# Design review: a minibinder against Stage II sporulation E

The target is Stage II sporulation E from Pseudomonadota.

Target sequence: MSSARFPAVLDSLAPVRDLVKQSAVAAGLSSAQAYRLMLAVDEVATNIIVHGYQENGLSGVLDLTLTLEDGDIIVTLEDDAVPFDPASLDPPLDEDLAQPLDDREEGGLGIMLAMDGVDRFAYERTEGRNRNRFAVRIREG

Starting binder: SIEERMRETLADIEWAIKWIKEAYEHYEKTGRLSPRLAKWFIFLFELLAILLREYRRLAEEAQ

Folding the sequences together gives this model.
């Protein structure tokens, strides 16, 4: 089990990506699986920072935990921003919905990419914290 | 087996190509290459390169 805390700012995304990729490879994911997991975490973390904190004038932290459970790598990303379910972001829509939706449309596309890149994804809100969990099955030859 | 690993790698290649196409369609629709969209292209092309090298390695090993 690995844990790290980062300030909830965009500059934290590079070290978050590095930690996820390094930990995933160390735990047994292929380079490709680790890259997909890193990408998924990066997209959700970006949305938390932008839509959970910045848009609401808030500051805080991101808590990242990696665990192993029965052949799965589990990444848990937690924050104390406003409630923000990643699935609430709209996927790309008809352009008639105007320019203010461009960031939300990209965010929605990024979430679709993230969810499609991992084996399981779950969001929950508990005791004033958001929790996003990503699971990827370790492939054994 | 090598054949099983090749099949898995090819599926991953197809996944990366799918999302490169989605990113490009978004670019075409909006006419803009945002920093976020550029990031997706960078990440997806890097992933695709990793996968293609792995596939080539497996194909050579299968000979």
């Amino acid at each position: 089990m690995s844990s790290a805390r980062f300030p909830a700012v965009l500059d934290s995304l590079a070290p978050v990506r590095d930690l996820v990729k390094q930990s995933a490879v160390a735990a047994g994911l292929s380079s490709a699986q680790a890259y997909r997991l890193m990408l998924a975490v990066d997209e959700v973390a970006t949305n938390i920072i932008v839509h959970g904190y910045q848009e609401n004038g808030l500051s805080g932290v991101l808590d990242l935990t990696l665990t192993l459970e029965d052949g799965d790598i589990i990444v848990t990303l937690e924050d104390d921003a406003v409630p923000f379910d990643p699935a609430s972001l709209d996927p790309p829509l008809d352009e008639d919905l105007a320019q203010p939706l461009d960031d939300r449309e990209e965010g929605g596309l990024g979430i679709m990419l993230a969810m499609d890149g991992v084996d399981r994804f779950a969001y929950e809100r508990t005791e004033g914290r958001n929790r996003n969990r990503f699971a990827v099955r370790i492939r054994e030859g | 087996s090598i054949e099983e690993r090749m099949r898995e790698t090819l599926a991953d290649i197809e996944w990366a190509i799918k999302w490169i196409k989605e990113a490009y369609e978004h670019y075409e629709k909006t006419g803009r290459l945002s920093p976020r969209l550029a990031k997706w292209f960078i990440f997806l092309f890097e992933l695709l390169a990793i996968l293609l090298r792995e596939y080539r390695r497996l194909a050579e090993e299968a000979q």

Every structure and outcome here comes from computation, and none from measurement.

## The tryptophans near target Leu113

The first candidate carries W15Q. Binder Trp15, in helix 1, lies against target Arg36, Leu113, Asp116 and Gly117, and hydrogen-bonds to both the side chain and backbone of Asp116. The W15Q variant is predicted to show far weaker binding than its parent, the starting design. Gln15 only grazes target Asp116. Glutamine can donate hydrogen bonds, but it probably cannot fill the space the indole occupies. Trp15 stays.

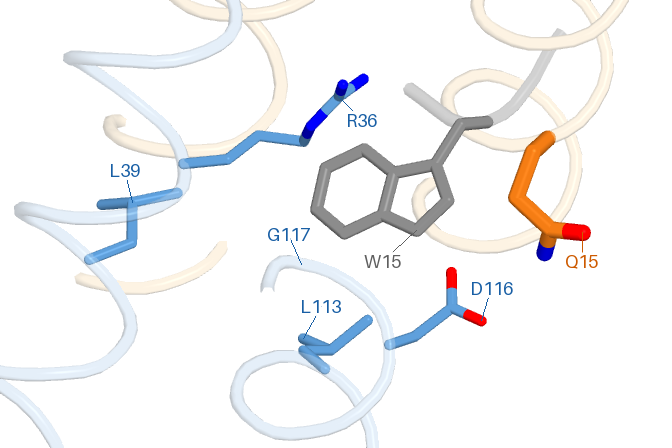
W15Q, with the old side chain in gray, the new one in orange, and target Arg36, Leu39, Leu113, Asp116 and Gly117 in blue. Here and below, any dashes link polar atoms that lie close in one sampled model; some don't hold up in repeat predictions, and the text doesn't count them.

W40R changes a helix 2 tryptophan that hydrogen-bonds to target Glu43 and rests against Glu43, Glu106, Leu109 and Gly110. Carrying W40R, the binder is predicted to bind better than the parent. Arg40 forms a salt bridge with target Glu43, hydrogen-bonds to the Glu106 backbone and leans on Leu113. Nearby, binder Leu44 gains contact with target Leu39, while binder Lys39 loses its bridge to target Glu43. A long cationic side chain plausibly suits a site where acidic groups border a hydrophobic patch. This candidate becomes the parent.

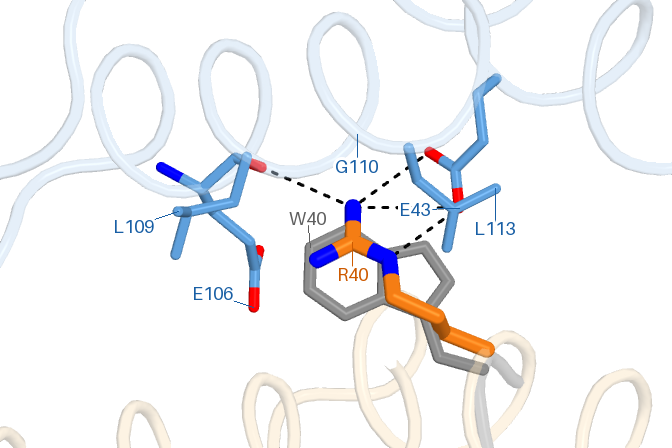
W40R beside target Glu43, Glu106, Leu109, Gly110 and Leu113.

## Helix 2 along target Tyr35 and Leu39

The next candidate pairs E4K with I50M. Binder Glu4, early in helix 1, has no lasting contact with the target, and Ile50, in helix 2, touches target Ala32 and Tyr35. Per the model, binding after these mutations moves upward relative to the parent. Met50 reaches target Ser31 and Tyr35, Lys4 brushes target Glu140, and binder Leu47 picks up target Arg36. Methionine's flexibility may help, as may a positive charge near Glu140, but the two effects cannot be separated. Both mutations pass into the new parent.

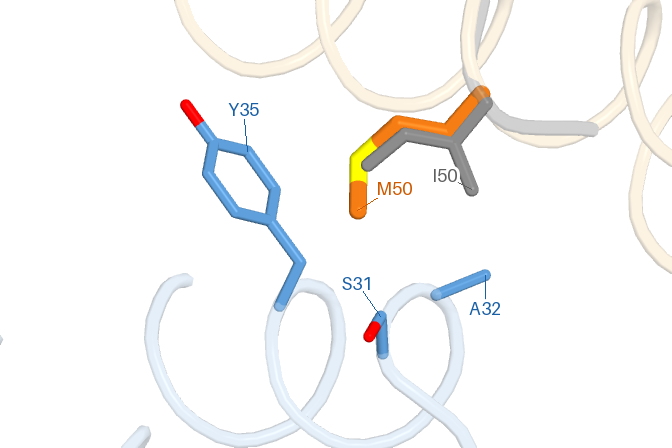
I50M beside target Ser31, Ala32 and Tyr35.

R40G and E46D both alter helix 2. Binder Arg40 engages target Glu43, Glu106 and Leu113, while binder Glu46 lies against target Tyr35 and hydrogen-bonds to it. From what the model says, the pair likely diminishes binding greatly. Gly40 holds no stable contact, Asp46 scarcely reaches Tyr35, and binder Leu44, Leu47 and Leu51 each lose some packing. Removing the arginine side chain is a plausible cause, and glycine may also loosen the helix, though the shorter acid could contribute. The parent is retained.

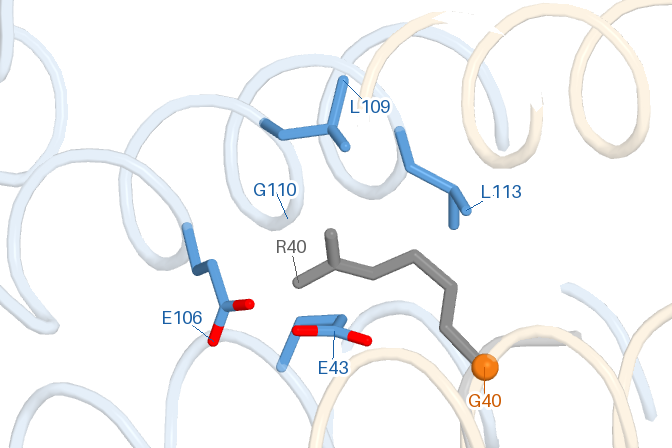
R40G beside target Glu43, Glu106, Leu109, Gly110 and Leu113.

L44V shortens a helix 2 leucine that sits against target Leu39 and Leu113. Taken on its own, L44V appears to strongly disfavor predicted binding. Val44 makes only glancing contact with target Leu39, and on the other helix binder Trp19 loses its hydrogen bond and packing with target Asp116. Valine seems too short to span the two target leucines, and its beta branch is less suited to a helix. Leu44 stays.

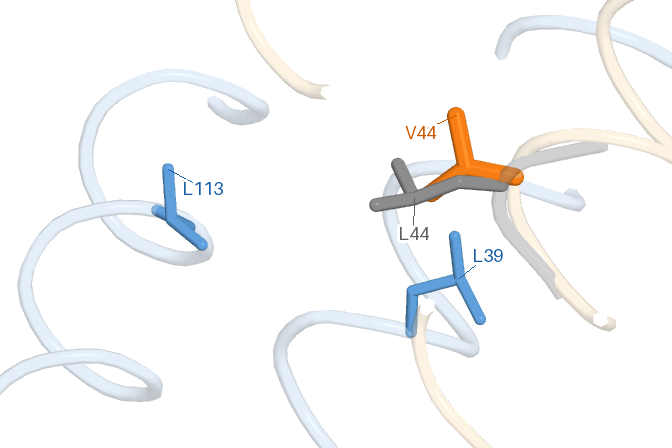
L44V beside target Leu39 and Leu113.

Another candidate combines F43L with L44V. Binder Phe43 covers target Arg17, Tyr35 and Leu39, next to the leucine contacts of binder Leu44. This variant is expected to bind far more weakly than the parent. Leu43 keeps target Leu39 and hydrogen-bonds through its backbone to target Tyr35, but gives up Arg17, and Val44 only skims target Leu113. Binder Trp19 again parts from target Asp116. Since L44V alone gives a large drop, the cost of F43L is unknown. Neither is kept.

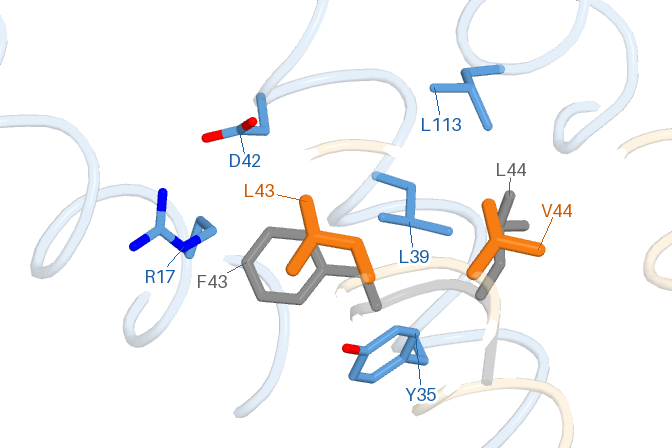
F43L and L44V beside target Arg17, Tyr35, Leu39, Asp42 and Leu113.

L44F with E46W puts aromatic rings where binder Leu44 meets target Leu39 and Leu113, and where binder Glu46 bonds to target Tyr35. Carrying both, the binder is severely impaired in modelled binding relative to the parent. Phe44 still touches both leucines, but Trp46 hardly meets Tyr35, and binder Arg40 loses contact with target Leu113. The added bulk may keep helix 2 from seating properly, though neither mutation can be singled out. The parent stands.

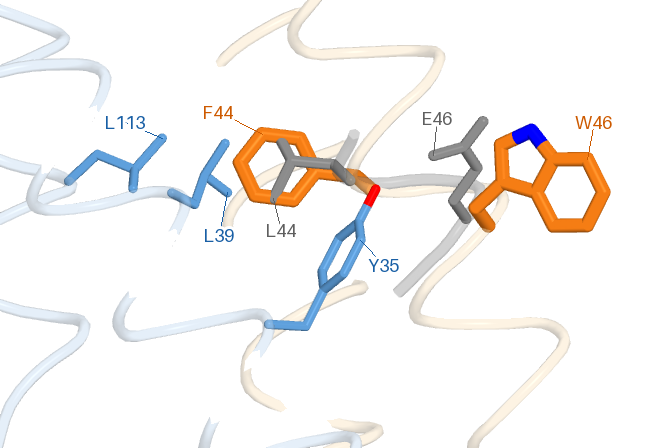
L44F and E46W beside target Tyr35, Leu39 and Leu113.

## Salt bridges to target Asp116, Glu105 and Glu43

K18L replaces a helix 1 lysine that forms a salt bridge with target Asp116. Per the model, binding after K18L moves neither up nor down to any clear degree. Leu18 is only marginally in contact with Asp116. The bridge probably adds little, perhaps because binder Trp15 and Trp19 already give that aspartate hydrogen-bond partners. The parent keeps Lys18.

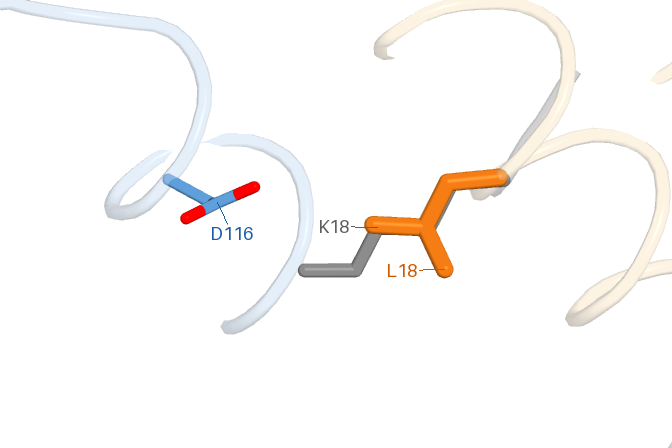
K18L beside target Asp116.

K29H and E46V come together. Binder Lys29, in helix 1, pairs with target Glu105, and binder Glu46 hydrogen-bonds to target Tyr35. From what the model says, the pair likely has little effect on binding. His29 finds no regular partner, while Val46 rests on Tyr35 without the hydrogen bond. Unless opposing effects cancel, neither polar interaction seems essential. The mutations are not carried forward.

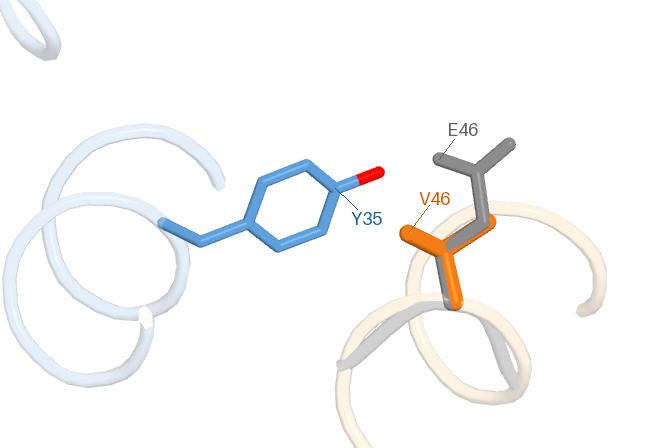
E46V beside target Tyr35.

R40V with F43M replaces the binder arginine that bridges to target Glu43 and the phenylalanine that covers target Arg17, Tyr35 and Leu39. Taken as a pair, they appear to disfavor predicted binding. Val40 only grazes target Glu43 and Leu113. Met43 retains target Tyr35 and Leu39 and adds a hydrogen bond from its backbone to Tyr35, but misses Arg17. Loss of the arginine's polar contacts would fit both this result and the R40G candidate, although losing the ring may matter too. The parent is unchanged.

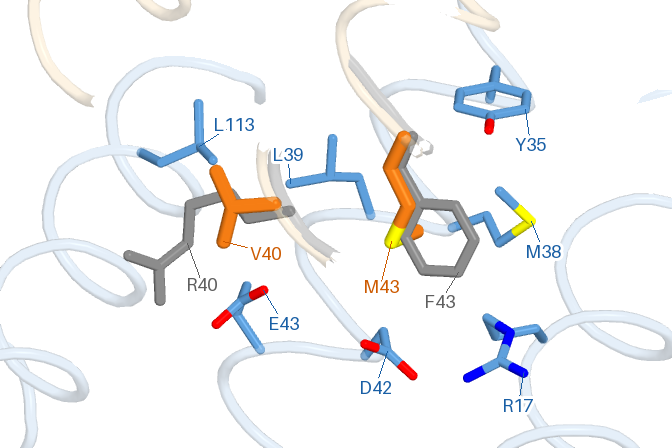
R40V and F43M beside target Arg17, Tyr35, Leu39, Glu43 and Leu113.

## Around target Ala32 and Arg139

The next candidate carries E8Y and L47F. Binder Glu8, in helix 1, touches target Arg139, and binder Leu47, in helix 2, nestles among target Ala32, Tyr35 and Arg36. This variant is expected to show stronger binding than the parent. Both new rings keep the partners of the residues they replace. Binder Trp15 gains target Leu39 and the binder Phe43 backbone bonds to target Tyr35, while binder Phe43, Leu44 and Met50 each shed some packing. The rings may cover the same surfaces more fully, but the contacts do not reveal which mutation matters. Both enter the new parent.

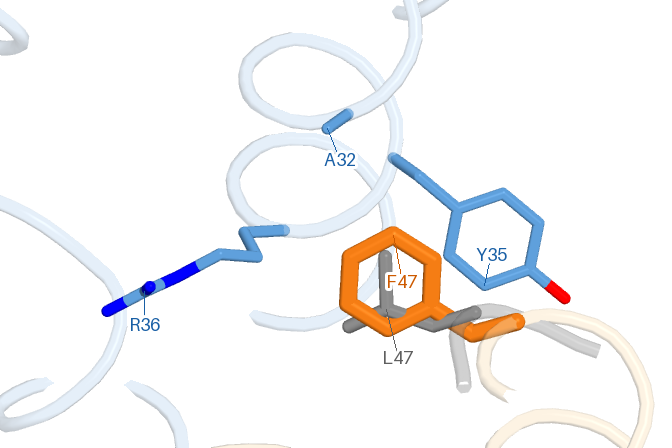
L47F beside target Ala32, Tyr35 and Arg36.

## The edge at target Glu106

S34H changes a serine in the binder's connecting loop that hydrogen-bonds to target Glu106. Carrying S34H, the binder is essentially unchanged from the parent in predicted binding. His34 bonds to target Asp103 and lies against Glu106, and binder Arg40 gains a salt bridge to that glutamate. Polar contacts at an edge compete with water, which may explain the lack of a net gain. Ser34 stays.

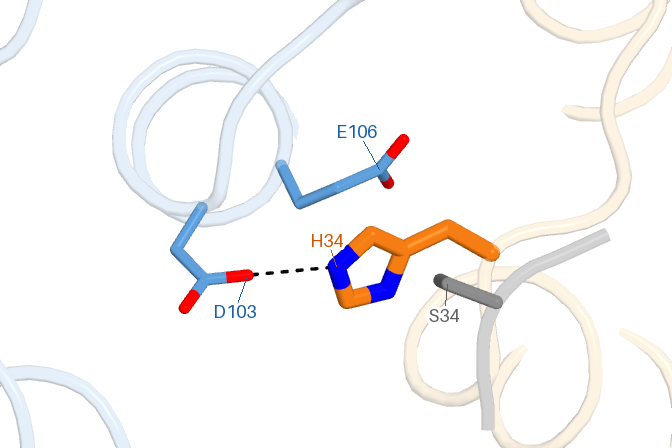
S34H beside target Asp103 and Glu106.

H26Y enlarges a helix 1 residue that rests on target Glu106 and Leu109. Per the model, binding after H26Y stays about level with the parent. Tyr26 keeps both partners and extends to target Pro92 and Leu101. The contacts do not explain why this wider footprint brings no benefit. His26 stays.

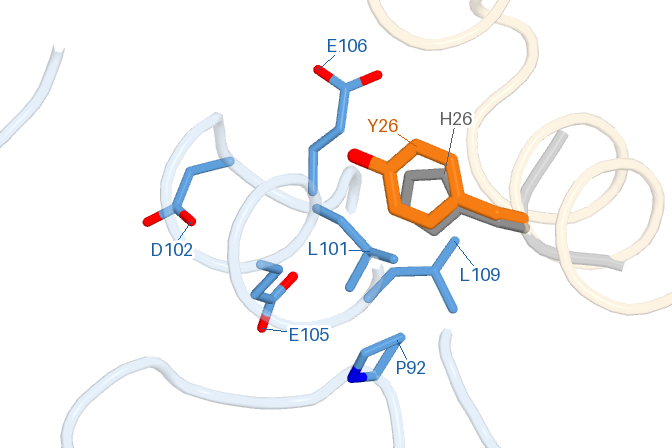
H26Y beside target Pro92, Leu101, Glu106 and Leu109.

## The target helix from Ala32 to Asn47

R36A and F47S shrink two helix 2 side chains. Binder Arg36 forms a salt bridge with target Glu43, hydrogen-bonds to its backbone and to target Asn47, and touches target Thr46. Binder Phe47 covers target Ala32, Tyr35 and Arg36. From what the model says, the pair likely diminishes binding sharply. Ala36 merely brushes target Glu106, and Ser47 keeps only target Tyr35. A polar network and a packing patch are lost together, and either could account for the drop. Neither mutation is kept.

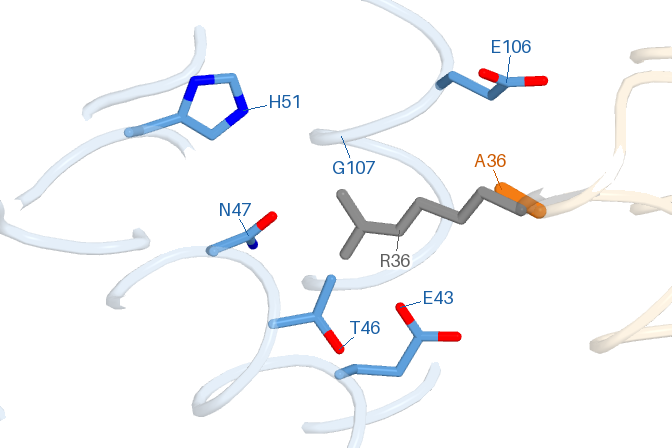
Binder R36A beside target Glu43, Thr46, Asn47 and Glu106.

E46K with F47D reverses the charge of the binder residue bonded to target Tyr35 and puts an acid in place of the ring on target Ala32, Tyr35 and Arg36. Taken together, they appear to strongly disfavor computed binding. Lys46 hardly reaches Tyr35, which is also the only partner left to Asp47, and binder Trp15 loses target Leu39. A short carboxylate is probably costly to desolvate on this packing surface, although the lysine may share responsibility. The parent stands.

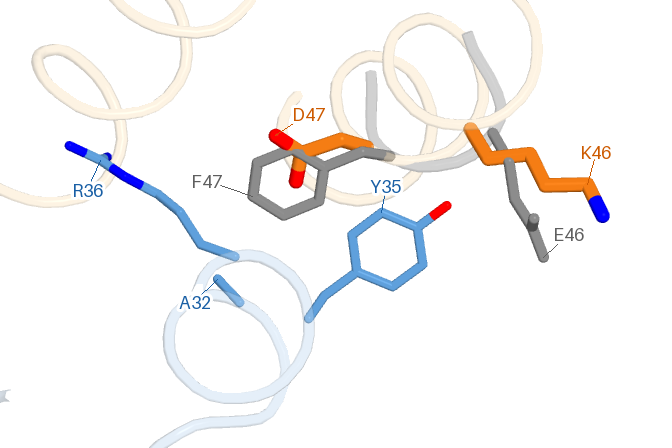
E46K and F47D beside target Ala32, Tyr35 and Arg36.

K29M is paired with F47W. In this parent, binder Lys29 has no persistent target contact, while Phe47 sits on target Ala32, Tyr35 and Arg36. The variant is predicted to show far weaker binding than the parent. Met29 stays unengaged, and Trp47 keeps the same partners and adds a hydrogen bond to the target Ala32 backbone. However, binder Trp15 loses target Leu39, and binder Phe43 loses its backbone bond to target Tyr35. The indole may be too large and displace its neighbors, though an effect of K29M is not excluded. Neither is kept.

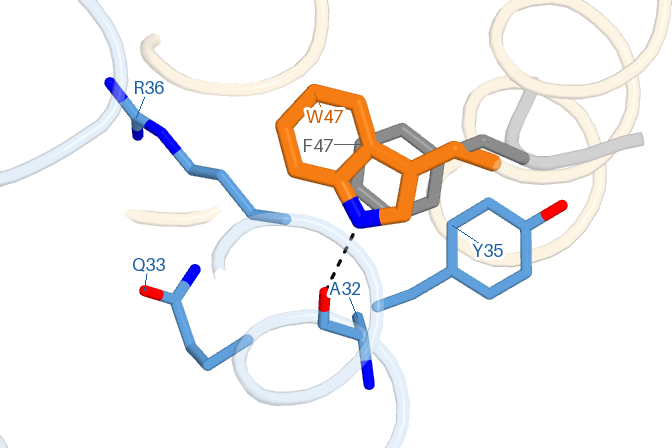
F47W beside target Ala32, Gln33, Tyr35 and Arg36.

## The interface as a whole

The best design carries E4K, E8Y, W40R, L47F and I50M. It is predicted to bind far better than the start, and its interface is modelled with confidence.

Final binder: SIEKRMRYTLADIEWAIKWIKEAYEHYEKTGRLSPRLAKRFIFLFEFLAMLLREYRRLAEEAQ

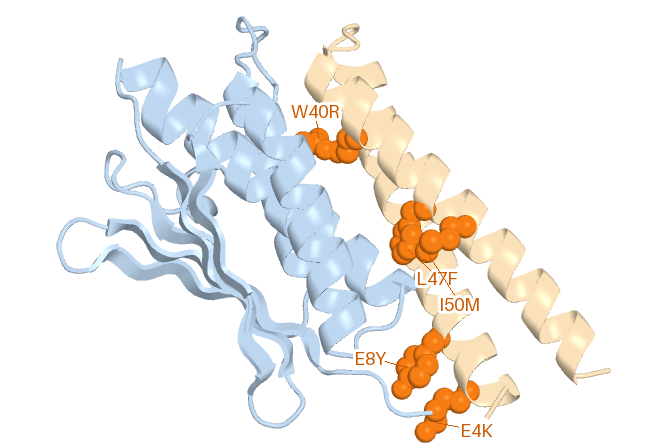
The final complex, with the target in pale blue, the binder in pale orange, and side chains that differ from the start as orange spheres.

The predictions favor a binder with a closely fitted hydrophobic center. The clearest evidence supports tryptophan at binder position 15, against target Leu113 and Asp116, and leucine at 44, although Leu44 makes no steady target contact in the final model. Phenylalanine at 47, along with Lys4, Tyr8 and Met50, is favored on the evidence of paired mutations only, and the case for keeping Phe43 is similarly indirect.

Beside that center, the predictions favor long cationic side chains facing target Glu43: arginine at binder position 40, and probably at 36. Binder Asp12 and Trp19 also make close contacts but are untested. Binder positions 18, 26, 29 and 34 tolerate at least one substitution, and 46 accepts valine.

The changes to avoid, as modelled, are glutamine at 15 and valine at 44. With less certainty, so are small residues at 36 or 40, aromatic bulk at 44 and 46 together, and a small polar, acidic or oversized side chain at 47.